Designing a nanobody against a bacterial toxin

The target is a bacterial toxin, or possibly one domain of it: MASYKLSSAAESDLKRIWFRGLDEFGETQADAYYYRFIERFEQLAEQPYIAPAVDDIRQGYRRAVCGVDNIYYRIHGDSIKIMRVLGRQDAQLNL

The starting nanobody, numbered sequentially along its chain: EVQLVESGGGVVQPGGSLRLSCVASRISVSTRPMAWYRQTPGNQRDWLATILLHDIEPYADSVKGRFTVSRDNAKNTVYLQMNSLRPEDTALYYCRDGKDDYWGQGTLVTVSS

Predicted complex (target, then binder):
């Protein structure tokens, strides 16, 4: 019953990440890395509090790691919303 | 036991359109990246388009604006709409499962006058 939604910014982040993977490693690796995000989103939806809160970065956000990127999300009732997917140094500029 | 079956190929004149279908069995197209490739004799398979989740659909530059990928989850089918076809689009077209790397047998598209 756990579910997640993506913000429009998170969709753009995933597209950027997919193309980065295409450029650096090719289509197979880009697809595989993208699928890791899908699995991670599902895990976070089922256990929304497993990742630490990062209110000092943005009030109400939690941060989970996937590969070399961080997933920023909020909890909305019994679902979650994926707000951004950013590399380590991007949080200050893009949240 | 997993099968991807492409269909919809045929002979068409330059400027024409075709819609290819890829019907999947034993896997769900709604939960994974699905992609289209094509191959000409003596060459490697070329990536054309991928349909990711959440309305994210990357395309190769050679087909952007002419080809559209989509899926119908109820029919467990992925489509490739091909418009403004050119002789260089003549190829065997393959559907690919991006999670487990399954491939179909391909469907032939011939664009000639």
């Amino acid at each position: 019953m756990a579910s997640y939604k993506l913000s429009s910014a998170a969709e753009s982040d995933l597209k950027r990440i997919w193309f980065r993977g295409l450029d650096e490693f090719g289509e197979t690796q880009a697809d595989a890395y993208y699928y890791r995000f899908i699995e991670r989103f599902e895990q976070l939806a089922e256990q929304p509090y497993i990742a630490p809160a990062v209110d000092d970065i943005r009030q109400g956000y939690r941060r989970a790691v996937c590969g070399v990127d961080n997933i920023y999300y909020r909890i909305h009732g019994d679902s979650i919303k994926i707000m951004r997917v950013l590399g380590r140094q991007d949080a200050q500029l893009n949240l | 036991e997993v099968q991807l079956v492409e269909s919809g190929g045929g002979v068409v004149q330059p400027g024409g359109s075709l819609r290819l279908s890829c019907v999947a069995s034993r896997i769900s197209v709604s939960t994974r990246p699905m992609a289209w490739y094509r191959q000409t004799p003596g060459n490697q398979r070329d990536w054309l388009a991928t349909i990711l989740l959440h309305d994210i659909e990357p395309y190769a530059d050679s087909v952007k604006g002419r080809f559209t990928v989509s899926r119908d989850n109820a029919k467990n089918t992925v489509y490739l709409q091909m418009n403004s076809l050119r002789p260089e689009d003549t190829a065997l077209y393959y559907c690919r499962d991006g999670k487990d790397d399954y491939w179909g047998q391909g469907t032939l598209v011939t664009v000639s006058s």

All structures and binding outcomes here are computed predictions, with no laboratory measurements behind them.

Q: Should I expect Pro33Gln to boost binding?

A: Yes, a large boost is predicted. In the binder's CDR1 loop, proline only rests against the target's Asp31. Glutamine hydrogen-bonds to that aspartate, packs against the target's Tyr34 and Tyr35, and adds a backbone hydrogen bond with Tyr35. Elsewhere, the binder's Tyr37 and Arg96 gain a hydrogen bond and a salt bridge, respectively, to the target's Glu27, while binder Leu53 shifts its packing from Tyr34 to Tyr35. Replacing the rigid proline with a longer residue probably helps the loop settle onto the tyrosines. This design becomes the baseline.

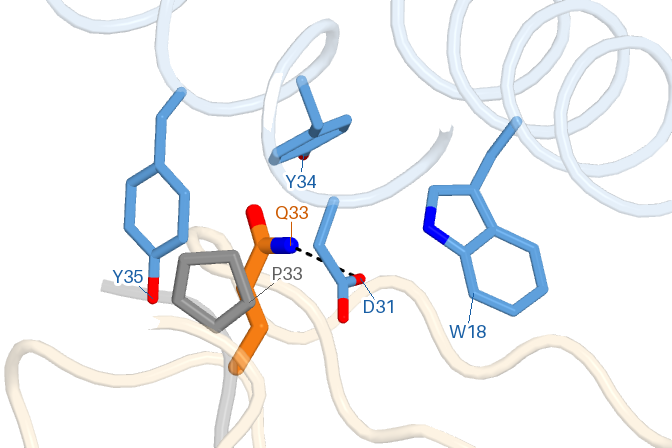
Pro33Gln, with the old side chain gray, the new one orange, and the target's Trp18, Asp31, Tyr34 and Tyr35 blue. Here and below, any dashes link polar atoms that lie close in one sampled model; a bond that most other predictions lack is treated as absent in the text.

Q: What is the verdict on Thr50Trp: tighter, looser or the same binding?

A: Much looser, by prediction. Thr50 in CDR2 sits against the target's Trp18, and with tryptophan there, no reliable bound arrangement emerges. A space that suits a small threonine probably cannot hold a double ring. Threonine stays.

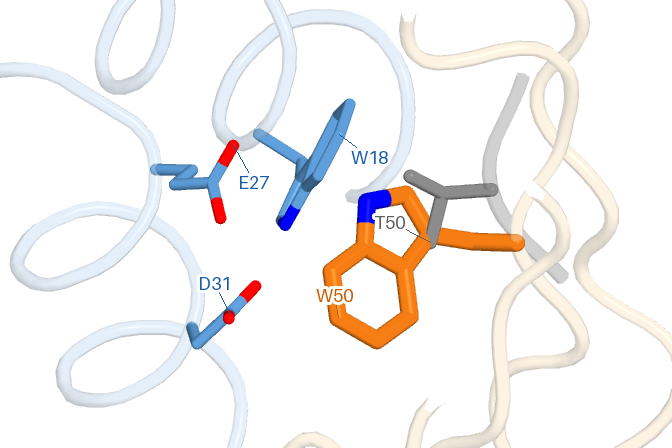
Thr50Trp with the target's Trp18, Glu27 and Asp31.

Q: What does Arg32Tyr/Leu52Lys do to the interaction with the target?

A: It loosens the modelled interaction. In CDR1, Arg32 only grazes the target's Tyr35, whereas tyrosine packs against Tyr35 and Ile38 and hydrogen-bonds to Glu42. In CDR2, Leu52 lies on the target's Trp18 and Tyr34, whereas lysine forms salt bridges with Glu27 and Asp31. The binder also docks differently. The new polar links may not repay the lost hydrophobic packing, though the two substitutions cannot be judged separately. Neither is kept.

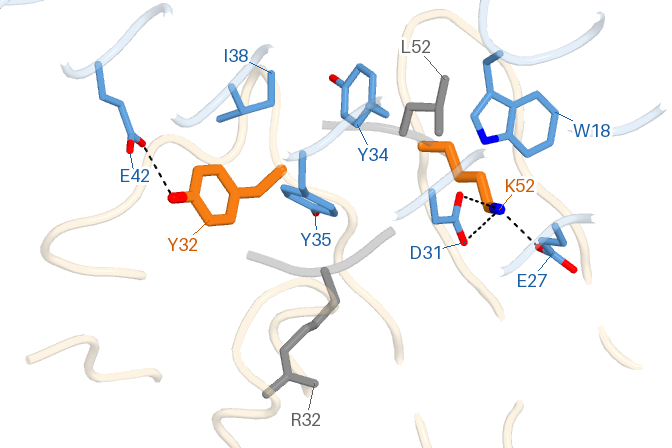
Arg32Tyr/Leu52Lys with the target's Trp18, Glu27, Asp31, Tyr34, Tyr35, Ile38 and Glu42.

Q: Would Ile56Tyr/Gly98Arg count as an affinity-maturing change?

A: No, predicted affinity erodes sharply. Ile56 in CDR2 nestles against the target's helical Glu11, Leu14 and Lys15, while Gly98 in CDR3 just brushes its Asp31. The new design has no dependable placement on the target. Both side chains grow, so either could cause crowding, and the pair is dropped.

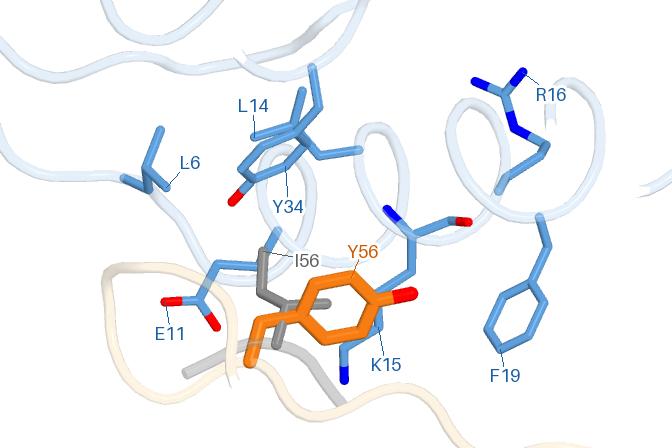
Ile56Tyr among target residues including Glu11, Leu14 and Lys15.

Q: Does Leu52Phe bring stronger binding than the baseline's?

A: No, computed binding weakens greatly. Phenylalanine touches the same target residues as leucine, Trp18 and Tyr34, but the binder's Leu53 loses the target's Tyr35 and its Ile56 loses Leu14. The larger ring may push the rest of CDR2 out of place, suggesting that shape matters here as well as hydrophobicity. Leucine remains.

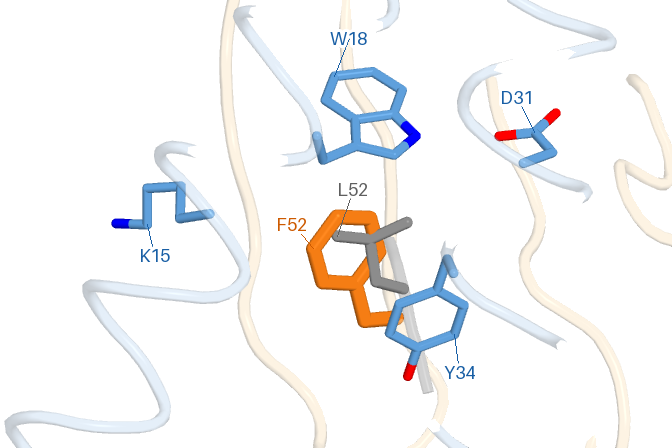
Leu52Phe with the target's Lys15, Trp18, Asp31 and Tyr34.

Q: Should I expect Glu57Gln to boost binding?

A: No, expect essentially no change. This CDR2 position only skims the target's Lys15 with either side chain, so removing its negative charge apparently costs little. The baseline stands.

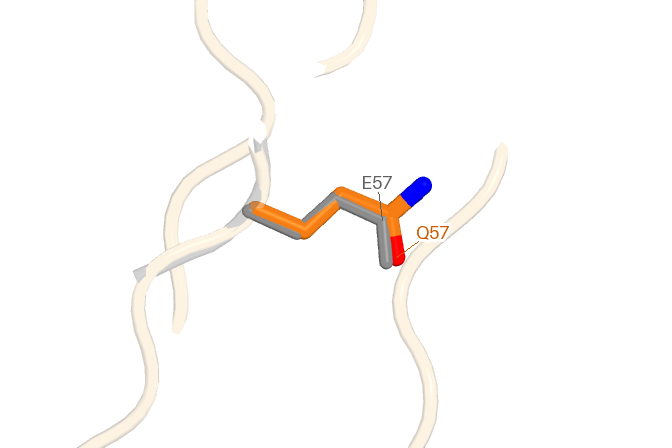
Glu57Gln, with no target residue near enough to be drawn.

Q: Is binding tighter, looser or the same with Pro58Tyr/Arg96Lys?

A: Far looser, the prediction says. Pro58 in CDR2 packs against the target's Lys15, Trp18 and Phe19. Arg96 in CDR3 forms salt bridges with the target's Glu27 and Asp31 and hydrogen-bonds to Thr28. With both replaced, no trustworthy complex is found. Tyrosine may be too bulky, or lysine may fail to reproduce arginine's bonding despite sharing its charge. Both are discarded.

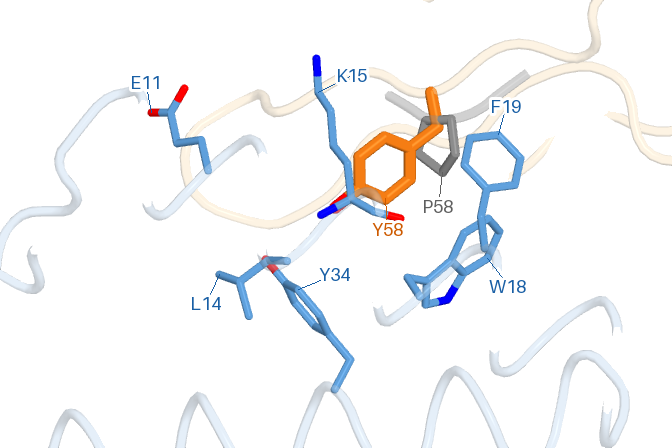
Pro58Tyr among target residues including Lys15, Trp18 and Phe19.

Q: How does Thr31Leu affect the interaction?

A: The modelled interaction holds about steady. Threonine and leucine at this CDR1 position both make only glancing contact with the target's Tyr35, so the extra hydrophobic surface probably has little to cover. The substitution is not adopted.

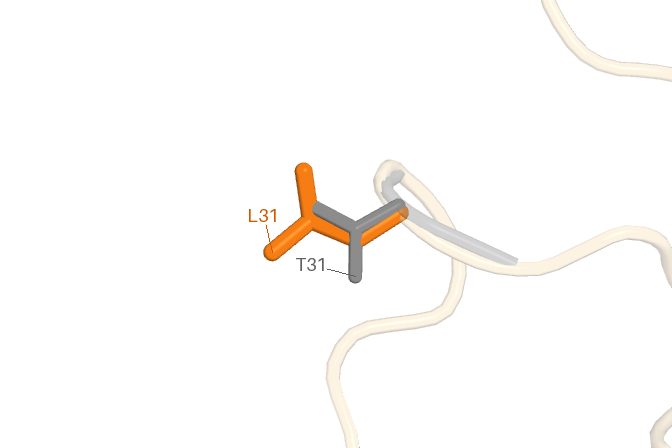
Thr31Leu, with no target residue within drawing range.

Q: Would His54Phe mature affinity?

A: No, predicted affinity falls. His54 in CDR2 packs against Tyr4 and Leu6 on a target strand and hydrogen-bonds to Tyr4. Phenylalanine keeps the packing and extends it to the target's Ile38 and Phe41, but its ring lacks the nitrogens needed for that bond. The polar link seems worth more than the added contact, and histidine stays.

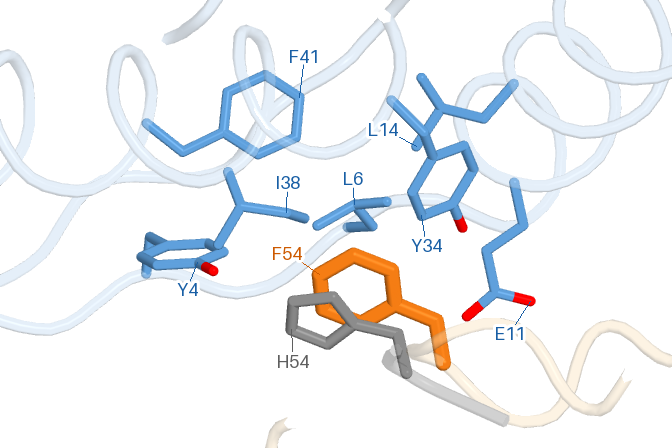
His54Phe among target residues including Tyr4, Leu6, Ile38 and Phe41.

Q: Does Arg32Thr/Arg96His bind more strongly than the baseline?

A: Yes, stronger binding is predicted. Position 32 hardly meets the target's Tyr35 before or after. At position 96, histidine gives up arginine's salt bridges to the target's Glu27 and Asp31 and its hydrogen bond to Thr28, instead hydrogen-bonding to Glu27 while still packing against it. The binder's Gly98 gains a backbone hydrogen bond with Thr28. A shorter residue may let CDR3 sit closer, but the contacts do not clearly explain the gain, and neither substitution can claim it alone. Both enter the baseline.

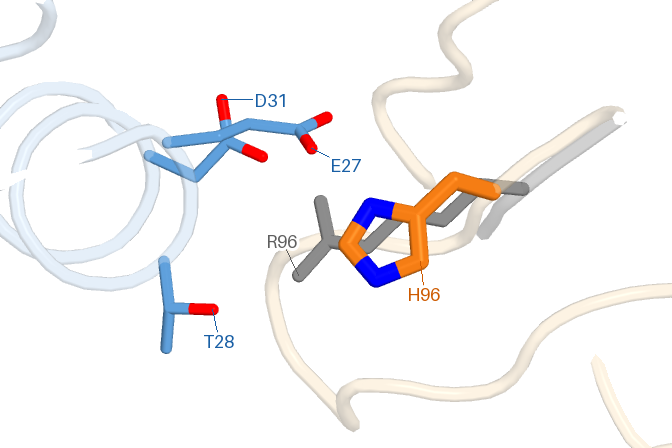
Arg96His with the target's Glu27, Thr28 and Asp31.

Q: Should I expect a boost from Thr50Tyr/Leu53Val?

A: No, expect a steep decline. In CDR2, Thr50 touches the target's Trp18, while Leu53 packs against Tyr35 and Ile38 and makes a backbone hydrogen bond with Tyr34. The altered binder finds no convincing position. A large ring at 50 may again crowd the interface, although valine's shorter reach could contribute. Neither carries forward.

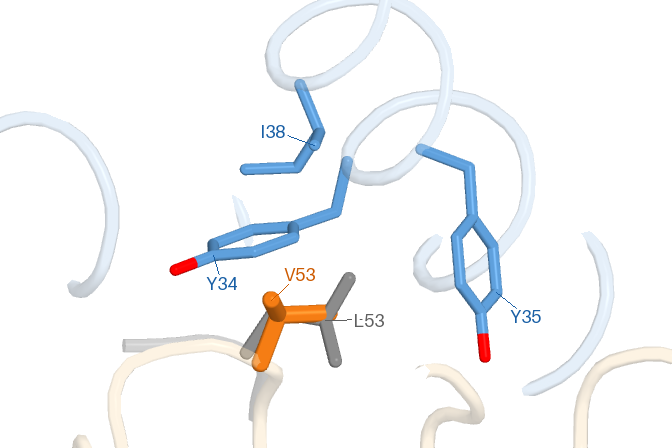
Leu53Val laid onto the baseline's pose, with the target's Tyr34, Tyr35 and Ile38.

Q: What is the verdict on Lys99His?

A: Looser, as computed. Both residues at this CDR3 position lie against the target's Tyr35, so the contacts do not explain the loss. Lysine's long, flexible chain may simply fit the ring better, and it is retained.

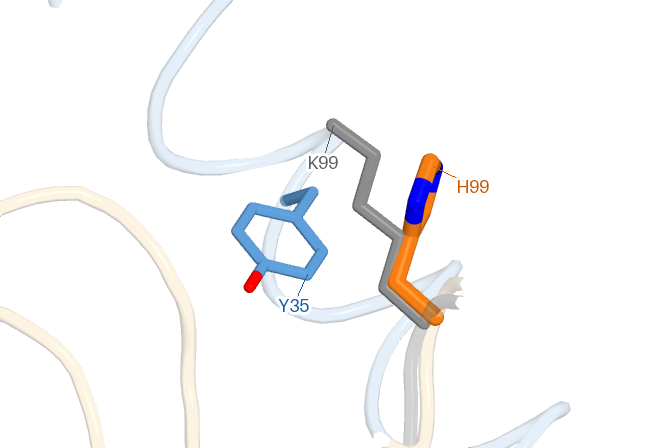
Lys99His with the target's Tyr35.

Q: What does Leu53Ile do to the interaction?

A: Nothing notable is predicted. Isoleucine preserves the backbone hydrogen bond with the target's Tyr34 and the packing on Tyr35 and Ile38, and adds packing on Tyr34. The two equally sized hydrophobic residues seem to serve equally well, so the baseline keeps leucine.

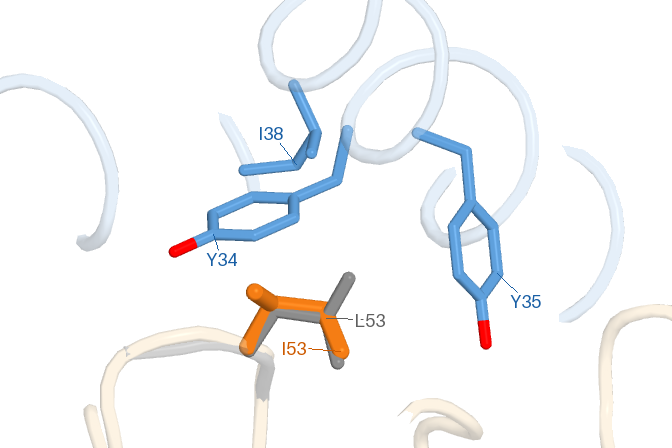
Leu53Ile with the target's Tyr34, Tyr35 and Ile38.

Q: Would Leu52Asp be an affinity-maturing change?

A: No, predicted affinity drops heavily. Leucine packs against the target's Trp18 and Tyr34, whereas the aspartate design yields no credible docking. A negative charge probably sits poorly among these rings and near the target's Asp31. Together with the phenylalanine result, this suggests the site needs a medium-sized nonpolar residue. Leucine stays.

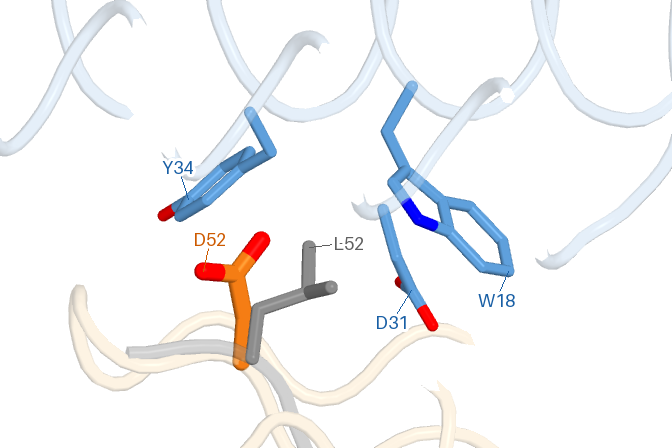
Leu52Asp superimposed on the baseline's pose, with the target's Trp18, Asp31 and Tyr34.

Q: Does Gln33Ile give stronger binding than the baseline?

A: Yes, modelled binding strengthens. Isoleucine packs against the target's Asp31 where glutamine hydrogen-bonded to it, and retains the contacts with Tyr34 and Tyr35, including the backbone hydrogen bond. The binder's Leu53 also regains its packing on Tyr34. This suggests that covering the tyrosines matters more than bonding to the aspartate. The design becomes the baseline.

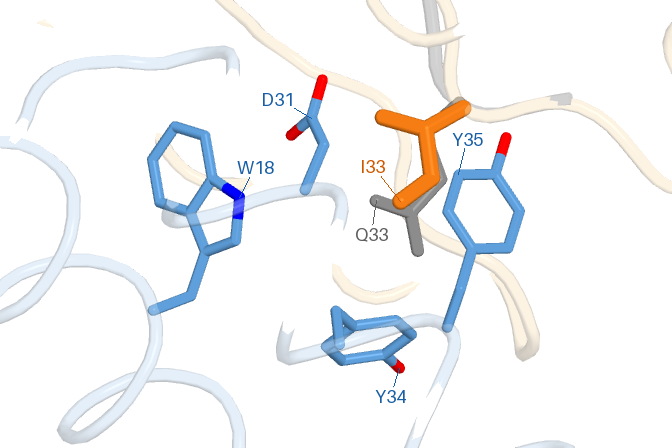
Gln33Ile with the target's Trp18, Asp31, Tyr34 and Tyr35.

Q: With Ile33 in place, should I expect Leu53Ile to boost binding?

A: No, expect about the same binding. Isoleucine keeps the backbone hydrogen bond with the target's Tyr34 and the packing on Tyr34 and Ile38, but loses Tyr35. That contact appears dispensable, and the baseline is unchanged.

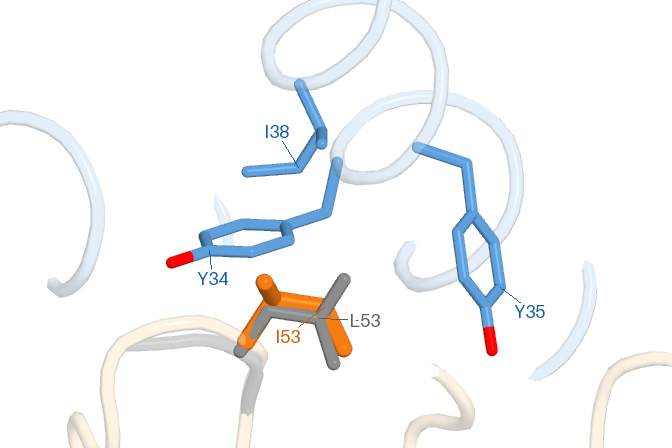
Leu53Ile in the Ile33 design, with the target's Tyr34, Tyr35 and Ile38.

The best design overall carries Arg32Thr/Pro33Ile/Arg96His. It is predicted to bind far better than the starting nanobody, with a confidently modelled interface.

Its sequence is: EVQLVESGGGVVQPGGSLRLSCVASRISVSTTIMAWYRQTPGNQRDWLATILLHDIEPYADSVKGRFTVSRDNAKNTVYLQMNSLRPEDTALYYCHDGKDDYWGQGTLVTVSS

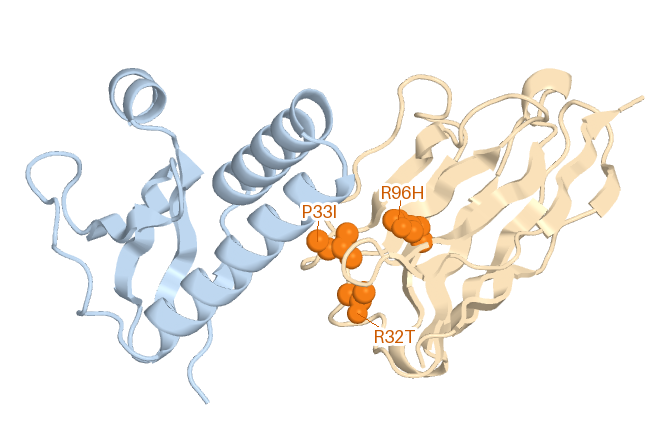
The final complex, with the target pale blue, the binder pale orange, and side chains that differ from the start as orange spheres.

For this target, the predictions favor close, mostly nonpolar packing against its helices. The binder needs isoleucine or a similar residue at 33 against the target's Tyr34 and Tyr35, leucine at 52 against Trp18 and Tyr34, leucine or isoleucine at 53 against Tyr34 and Ile38, and a small residue such as threonine at 50 against Trp18. The binder's Trp47, Ile56 and Pro58 extend this packing along the target helix spanning Glu11 to Leu22.

The favored polar links are binder His54 to target Tyr4, and binder Tyr37 and His96 (introduced together with Thr32) to target Glu27. Lysine is preferred to histidine at binder position 99, while the substitutions tried at 31 and 57 make little difference.

The predictions argue against large rings at binder positions 50 and 52, charge at 52, and trading the hydrogen bond at 54 for more hydrophobic contact. Designs with tyrosine at 56 or 58 also fare badly, though each carries a second substitution. Throughout, a good fit appears to count for more than extra contacts or salt bridges.